A binding site that mixes exposed nonpolar side chains with charged ones poses a problem of compromise: a binder has to cover the former without stripping water from the latter, unless it supplies a polar partner in return. The DUF4357 domain-containing protein from Alphaproteobacteria presented such a surface, spread over strands, loops and helices. An antibody Fv directed at it was varied one substitution at a time, and each variant was compared with the best design so far, termed the parent. All structures and effects on binding were computed with a model, not measured.

Target sequence: MSENDWFVMRPQKAQAYGRPVGDGFLVRKGSTAMREGSPRVKRDREERDRLVRQGVLVPDTDPDLYRFSRDHLFGSSSVAGGIVKDGNCSGPQSWRRPTDRKTIKEVFR

Starting Fv: VH: EVQLVESGGGLVQPDGSLRLSCAVSGYSSSDPNNINWIRQTPGKGLEWVASVSEDFITLYNPSVKGRITISRDGSKNTFYLQMNSLRAEDTAVYYCAKKLFSSSLGWKHVWGQGTLVTVSS VL: DIQLTQSPSSLSASVGDRVTITCRASKSVRVGSINLLNWYQQKPGRAPKLLIYAASYLASGVPSRFSGSGSGTDFTLTISSLQPEDFATYYCQQILGPTRTFGQGTKVEIK

Predicted complex (target, then binder):
């Protein structure tokens, strides 16, 4: 498998591209993330809000979204996916490769 | 707080086998499921051996590929390093290390105390 | 594989000195804007401790006298005012390649 293969998540209006890099999970510049996901669960937005303060996440032209202003390396696909959907995320079961629609879990077992 | 303890080291003959364990305590279900194995020969530098990420990506140093297997139990409390066909150059202190996210500062690494493997004829 | 070469191999310095250690990679360790290079401190008889990740970010609990800089293939660890507790060996590590590699280490001795 090429290290250049991107996996995709599309929660609600957001669309994000990511791939395993080093020990973590890289999300590509230009990816979008939901400002507000499901309201029913208690959320820890501390990491998301830090990314906004740092300018990693900026307002998108769509008022429901943030946009990644640059590439960002997360510790895992689950943390990345949680930021993108603004909610709990099983990254290995959520990010999909466009070419064959396999999840990270299916590709790497 | 998360703590790691290696065990299973000892004296072994060439071509022998040994299984190292990395017991993780203080673990939260939200913490990443990664482990990294690093070794250090006496008087020498650090060498990466193998790793597994939360995303189930397993990597091996080419110098040990085919002889060493990293694994974990289903409870995520213990990680293993199975070492086969051991050679004198595998003599080292073996550390396990875990990468954690701090909500305040990002990355934090936790290391065990190390366990010594001696391969001697 | 990506080889890392540190300079110098060892050095002696006085308390209060500014110390710099360099790490050169045989290939770029940059992906996008991110440099996949860590710095570690190891004191005798102890496991290594992460000082710097992603070339320039301080790890939790690391004193601000430590800093990292550089991009691509050339990186520097700086100790702005050396303290007695900074006697240690320092390692860089790249994690871009499938084979993670460490530099050979730099021993810092305090006079």
């Amino acid at each position: 498998m090429s290290e250049n293969d991107w996996f995709v998540m599309r929660p609600q209006k957001a669309q994000a591209y990511g791939r395993p890099v080093g020990d973590g999970f890289l999300v590509r510049k230009g990816s979008t993330a939901m400002r507000e996901g499901s309201p029913r669960v208690k959320r820890d937005r501390e990491e998301r809000d830090r990314l906004v303060r740092q300018g990693v996440l900026v307002p998108d032209t769509d008022p429901d979204l943030y946009r990644f202003s640059r590439d960002h390396l997360f510790g895992s696909s689950s943390v990345a996916g949680g930021i993108v959907k603004d909610g709990n995320c099983s990254g290995p079961q959520s990010w999909r490769r466009p070419t064959d629609r396999k999840t990270i879990k299916e590709v790497f077992r | 707080e998360v703590q790691l303890v290696e065990s299973g080291g000892g004296l072994v003959q060439p071509d022998g086998s040994l299984r190292l364990s990395c017991a993780v305590s203080g673990y939260s279900s939200s913490d990443p499921n990664n482990i990294n194995w690093i070794r250090q020969t006496p008087g020498k530098g650090l060498e990466w051996v193998a790793s597994v990420s939360e995303d189930f990506i397993t990597l091996y140093n080419p110098s040990v590929k085919g002889r060493i297997t990293i694994s974990r139990d289903g409870s995520k409390n213990t990680f293993y390093l199975q070492m086969n066909s051991l050679r004198a150059e595998d003599t080292a202190v073996y550390y396990c290390a875990k990468k954690l996210f701090s909500s305040s500062l990002g990355w934090k690494h936790v290391w065990g105390q190390g366990t010594l493997v001696t391969v001697s004829s | 594989d990506i080889q890392l070469t540190q300079s110098p191999s060892s050095l002696s310095a006085s308390v209060g000195d500014r110390v710099t250690i360099t790490c050169r990679a045989s290939k770029s360790v940059r992906v996008g804007s991110i440099n996949l290079l860590n710095w570690y401190q190891q004191k005798p008889g102890r496991a290594p401790k992460l000082l710097i990740y992603a070339a320039s970010y301080l790890a939790s609990g690391v004193p601000s006298r430590f800093s990292g800089s550089g991009s691509g293939t050339d990186f520097t660890l700086t100790i702005s005012s050396l303290q007695p507790e900074d006697f240690a060996t320092y390692y860089c590590q790249q994690i871009l390649g499938p084979t993670r590699t460490f530099g050979q280490g730099t021993k810092v001795e305090i006079k």

Binder residues carry the prefix H: or L: for the heavy or light chain, and target residues have none. Numbering is sequential along each chain and follows no antibody scheme.

## Variant 1: L:G32L

L:G32L added a side chain in CDR-L1, where glycine had only grazed D71. In the computational screen, the substitution was predicted to strengthen binding, and the variant became the parent. Leucine packed against W6, R28 and D71, although L:I34 lost contact with H72. The branched hydrocarbon probably covered the tryptophan ring and the nonpolar stems of the charged residues, which glycine could scarcely reach.

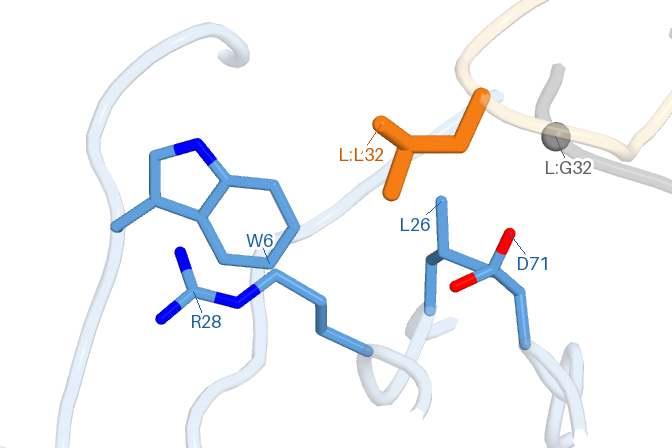
L:G32L beside W6, L26, R28 and D71, with the old residue in gray, the new in orange and the target's residues in blue. Throughout, dashed lines are the polar contacts of just the one model drawn; a bond that most other predictions lack is treated as absent in the text.

## Variant 2: H:D55Y

H:D55Y replaced a CDR-H2 aspartate that lay against the helical residue S77 and hydrogen-bonded to it. Grafting it onto the parent loosened the predicted grip on the target. Tyrosine reached P20, I104 and F108, but the S77 bond disappeared, as did the contact of H:I57 with P20 and the backbone bond of H:S103 to R50. The added nonpolar packing apparently did not repay these losses.

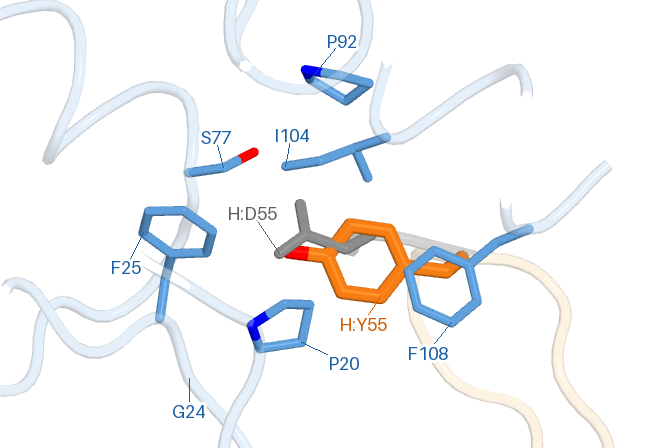
H:D55Y with target residues including P20, S77, I104 and F108.

## Variant 3: H:D55N

H:D55N exchanged the same partner of S77 for its neutral amide. The computed verdict was reduced binding. Asparagine bonded to S90 and touched P92 in a shifted pose, where H:E54 and H:N36 gained hydrogen bonds but H:I57 left P20 and F108, and L:R100 lost its salt bridge to D23. Since both replacements abandoned S77, the carboxylate, a strong hydrogen-bond acceptor, may have anchored the loop there.

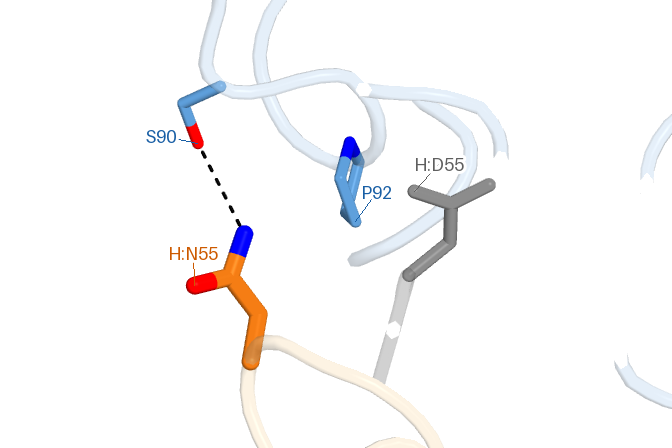
H:D55N near S90 and P92, with the old binder superimposed on the new pose.

## Variant 4: L:L36E

L:L36E introduced a charge in CDR-L1, where leucine had rested on the strand residue V21. The screen predicted much weaker binding. Glutamate still touched V21 and bonded to the G22 backbone, but the backbone bonds from L:S33 to D71 and H:S103 to R50 were lost. One new hydrogen bond was probably poor compensation for partly burying a carboxylate against valine.

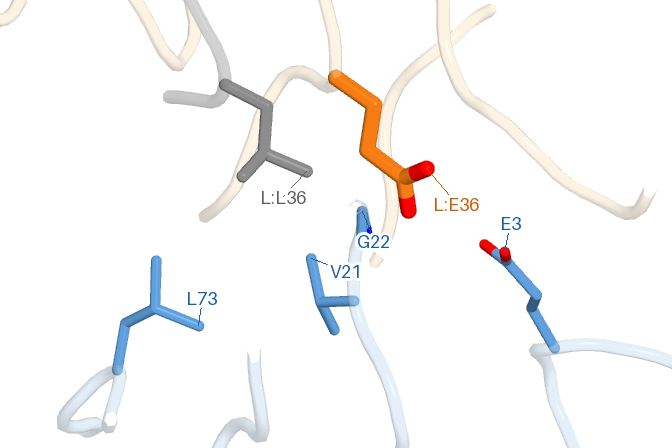
L:L36E with E3, V21, G22 and L73.

## Variant 5: L:L32D

L:L32D put an acid in place of the leucine that covered W6, R28 and D71. On the parent, it loosened the modelled hold on the target. Aspartate formed a salt bridge with R19 but kept none of that packing, and L:S33 lost its backbone bond to D71. An ion pair competing with water seemed to be worth less here than nonpolar coverage.

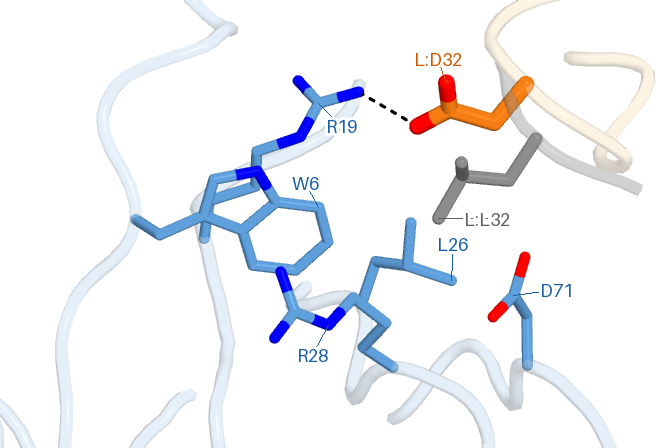
L:L32D with W6, R19, L26, R28 and D71.

## Variant 6: L:V31S

L:V31S shortened a CDR-L1 valine that, in this parent, lay against the target's L26. The model's verdict was reduced binding. Serine made a hydrogen bond to R19 but no packing contact. The hydroxyl presumably could not make up for removing two methyl groups from a hydrophobic strand surface.

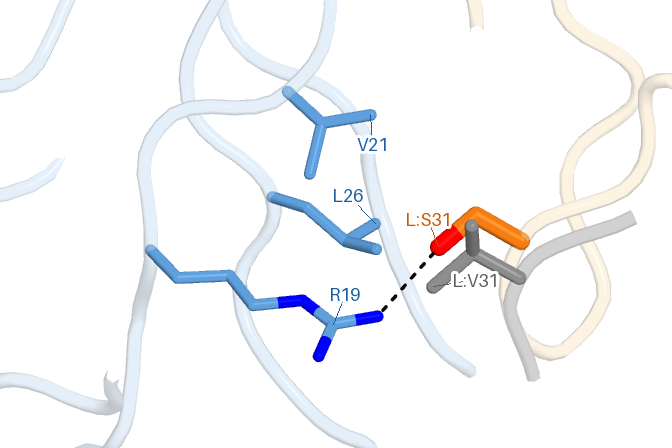
L:V31S beside R19, V21 and L26.

## Variant 7: H:D31L

H:D31L altered a CDR-H1 aspartate that had no persistent contact with the target. In the screen it was predicted to strengthen binding, and it joined L:G32L in the new parent. Leucine made no lasting contact either. Elsewhere, H:E54 came to rest on G75 and H:S103 left E47. These changes did not explain the gain, although an indirect effect on loop conformation or charge was possible.

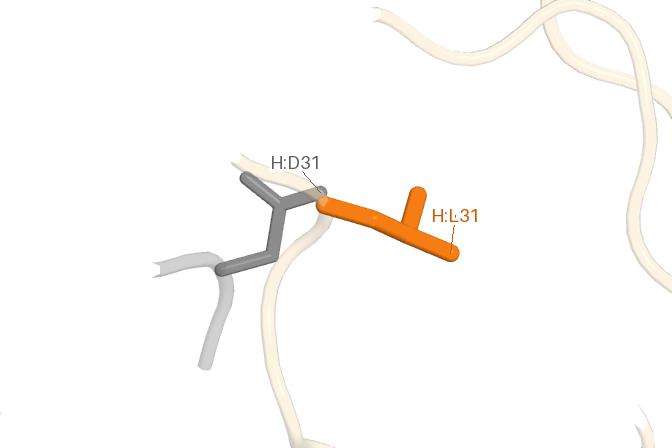
H:D31L, with no target residue near enough to be drawn.

## Variant 8: L:L36Y

L:L36Y placed an aromatic ring where leucine met V21. Grafted onto the new parent, it greatly loosened the predicted grip. Tyrosine touched G22 and L73 as well as V21, and H:S103 gained a hydrogen bond to E47, so the contacts alone did not account for the result. As with glutamate, a longer side chain with a polar tip may have been difficult to accommodate.

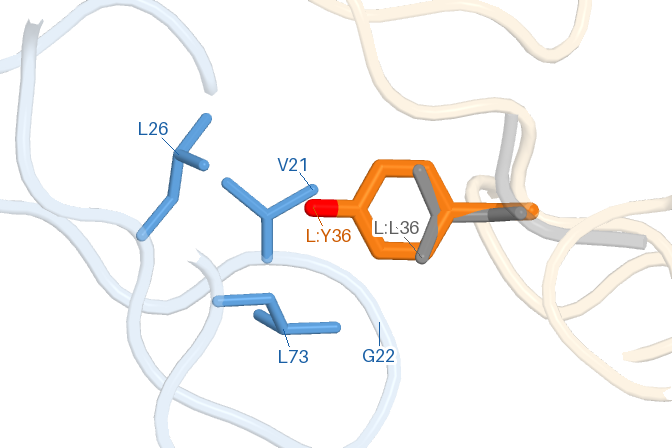
L:L36Y with V21, G22, L26 and L73.

## Variant 9: H:F101L

H:F101L trimmed a CDR-H3 phenylalanine that only brushed E47. The computed verdict was essentially unchanged binding, and the parent was retained. Leucine settled against G75 while H:E54 lost its own contact there. The aromatic ring therefore appeared dispensable, at least when another hydrophobic group took its place.

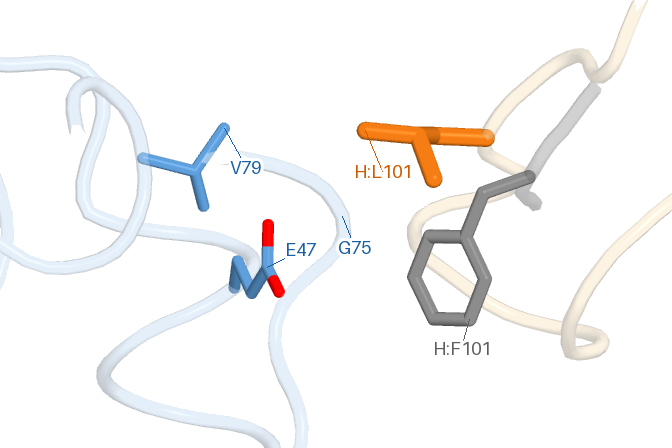
H:F101L near E47, G75 and V79.

## Variant 10: H:I57L

H:I57L moved the branch point of a CDR-H2 side chain that spanned P20 on a strand and F108 on a helix. The screen predicted weaker binding. Leucine retained F108 but not P20, and H:E54 parted from G75. Because the two isomers are similarly hydrophobic, shape was the likelier cause, with isoleucine better able to meet both rings.

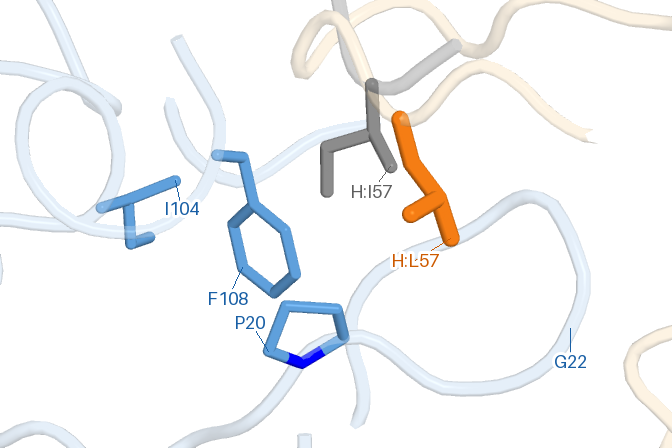
H:I57L with P20, G22, I104 and F108.

## Variant 11: L:L32F

L:L32F enlarged the leucine that now packed against W6, L26, R28 and D71. Adding it to the parent slackened the modelled grip. Phenylalanine kept all of these partners except R28, but L:V31 lost L26, L:S33 lost its backbone bond to D71, and H:E54 left G75. The rigid ring seemed to fit only at the expense of its CDR-L1 neighbors.

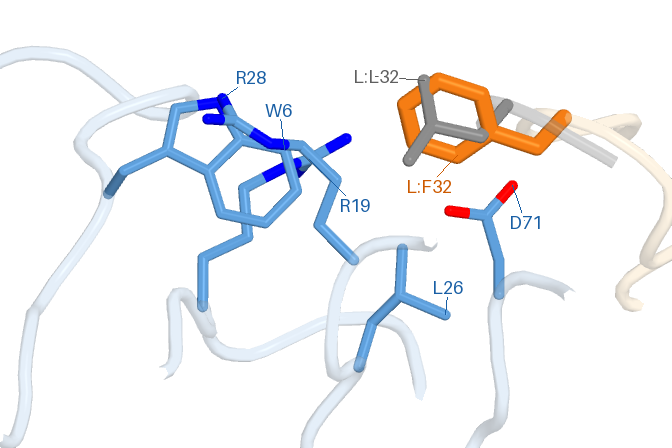
L:L32F with W6, R19, L26, R28 and D71.

## Variant 12: L:V31T

L:V31T swapped a methyl for a hydroxyl on the valine, which now touched both V21 and L26. The verdict was about the same predicted binding, so the parent stood. Threonine bonded to R19, as serine had, but also packed against V21, while L:L32 lost R28. Its branched shape and remaining methyl plausibly preserved the packing that serine lacked.

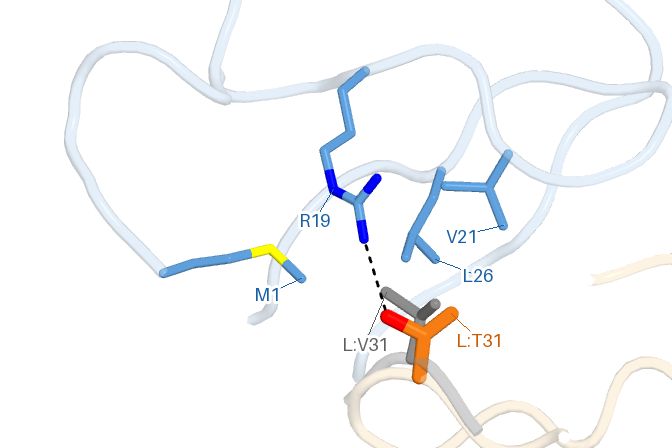
L:V31T beside M1, R19, V21 and L26.

## Variant 13: H:S103D

H:S103D added a charge in CDR-H3, where the serine backbone had bonded to the helical residue R50. In the screen it was predicted to leave binding largely unchanged, and it was not carried forward. Aspartate packed against R50 and formed a salt bridge with it, but also lay close to E47. Attraction and repulsion may have roughly cancelled.

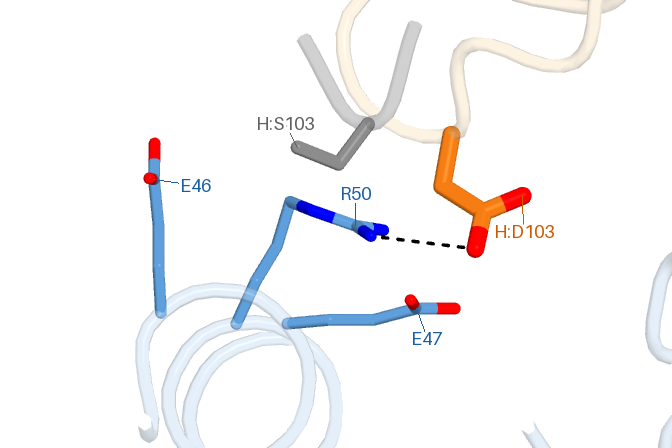
H:S103D near E46, E47 and R50.

## Variant 14: L:L32Y

L:L32Y brought a phenol to the site where leucine met W6, L26, R28 and D71. Grafting it onto the parent sharply loosened the predicted hold. Tyrosine kept only W6 and L26, and the packing of L:V31 on L26 and of L:R100 on G22 was among the other losses. The ring probably fitted poorly, as in phenylalanine, and a hydroxyl needing water or a polar partner may have added to the cost.

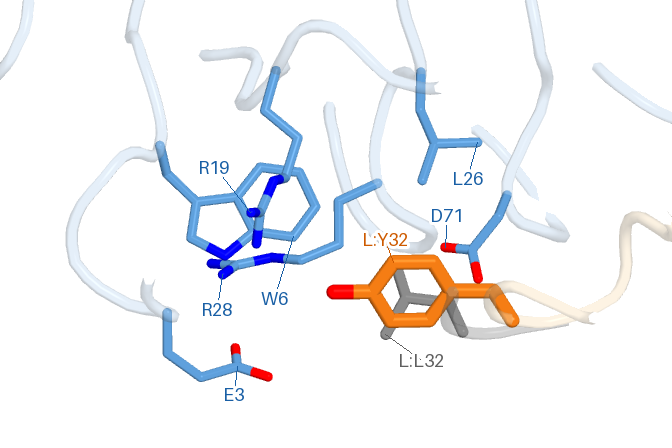
L:L32Y with target residues including W6, L26, R28 and D71.

## Variant 15: L:L36G

L:L36G removed the side chain that rested on V21. The model's verdict was reduced binding. Glycine made no sustained contact, and L:L32 lost L26, although CDR-H3 gained contacts with G75, E47 and R50. Leaving V21 uncovered appeared costly, though less so than placing glutamate or tyrosine against it.

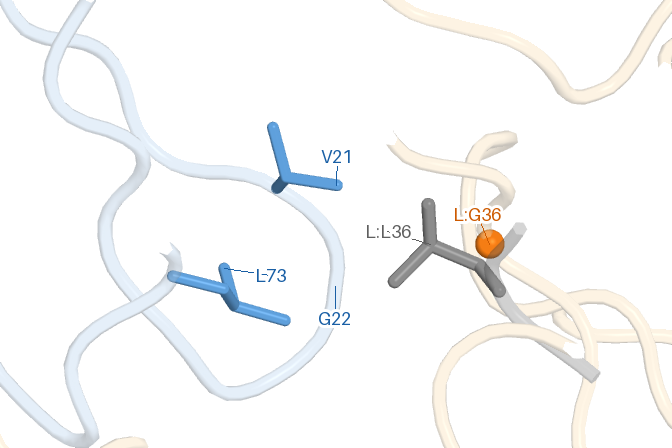
L:L36G with V21, G22 and L73.

## Variant 16: H:I57P

H:I57P replaced the isoleucine bridging P20 and F108 with a cyclic residue. The screen predicted that this would weaken binding. Proline touched only F108, while H:D55 picked up P20 and H:E54 traded G75 for S78 and P92. Its backbone constraint may have reshaped the loop, but the loss it shared with leucine suggested that this position itself needed to reach P20.

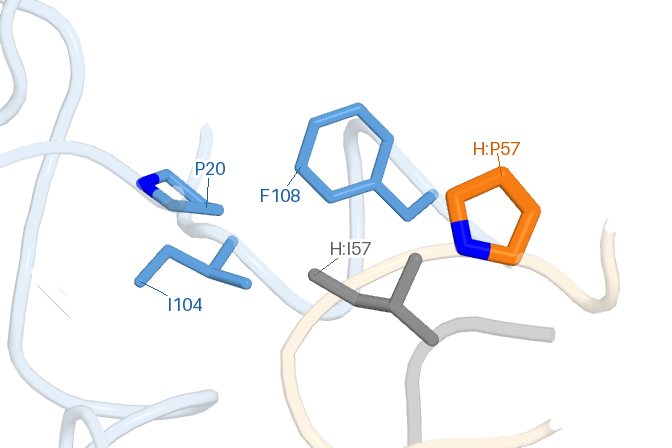
H:I57P with P20, I104 and F108.

## Variant 17: L:S33N

L:S33N lengthened a CDR-L1 serine that bonded to D71 through both its backbone and its hydroxyl. Placed on the parent, it loosened the computed grip. Asparagine had no stable contact with the target, and its neighbors L:V31 and L:L32 lost L26 and R28, respectively. The short serine probably allowed both bonds to form together, holding the adjacent hydrophobic residues in place.

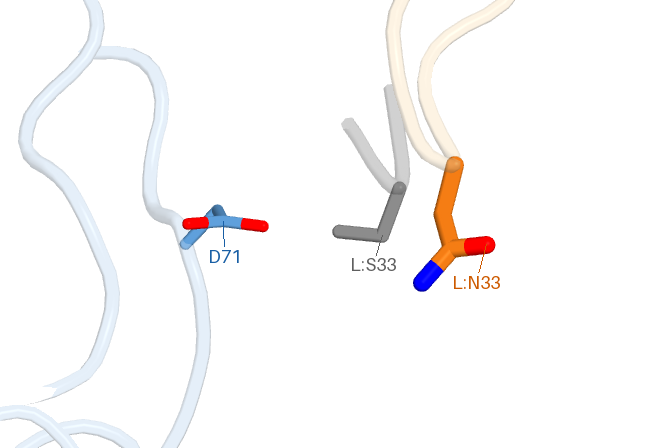
L:S33N beside D71.

## The resulting design and the preferences of the site

The best design overall was variant 7, which carried L:G32L and H:D31L. Its predicted binding was far better than that of the starting Fv, and its interface was modelled with confidence.

Final Fv: VH: EVQLVESGGGLVQPDGSLRLSCAVSGYSSSLPNNINWIRQTPGKGLEWVASVSEDFITLYNPSVKGRITISRDGSKNTFYLQMNSLRAEDTAVYYCAKKLFSSSLGWKHVWGQGTLVTVSS VL: DIQLTQSPSSLSASVGDRVTITCRASKSVRVLSINLLNWYQQKPGRAPKLLIYAASYLASGVPSRFSGSGSGTDFTLTISSLQPEDFATYYCQQILGPTRTFGQGTKVEIK

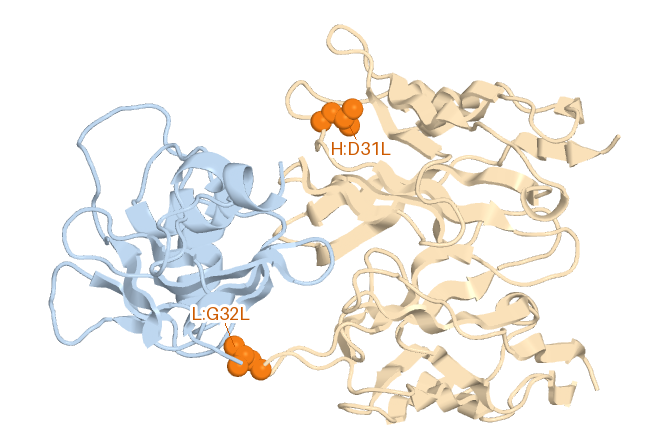
The whole final complex, with the target in pale blue, the binder in pale orange and the side chains that differ from the start as orange spheres.

The predictions favored medium-sized aliphatic side chains over the target's nonpolar patches: leucine at L:32 against W6, L26, R28 and D71, leucine at L:36 against V21, and isoleucine at H:57 between P20 and F108. At L:31 they favored a small branched residue, either valine or threonine. Short polar residues flanked this packing, with serine at L:33 bonded to D71 and aspartate at H:55 to S77. H:K99 and L:R100 also formed salt bridges with D23 in the final model, though neither was varied. Leucine was preferred to aspartate at H:31 for no evident structural reason, while H:101 tolerated leucine and H:103 aspartate.

The predictions disfavored aromatic rings, acids or glycine at L:32 and L:36, serine at L:31, and replacements that broke the bonds of L:S33 and H:D55 or drew H:57 away from P20. A new hydrogen bond, salt bridge or wider contact was not in itself enough. What the models favored was a side chain that matched the size and polarity of its patch and left its neighbors in place.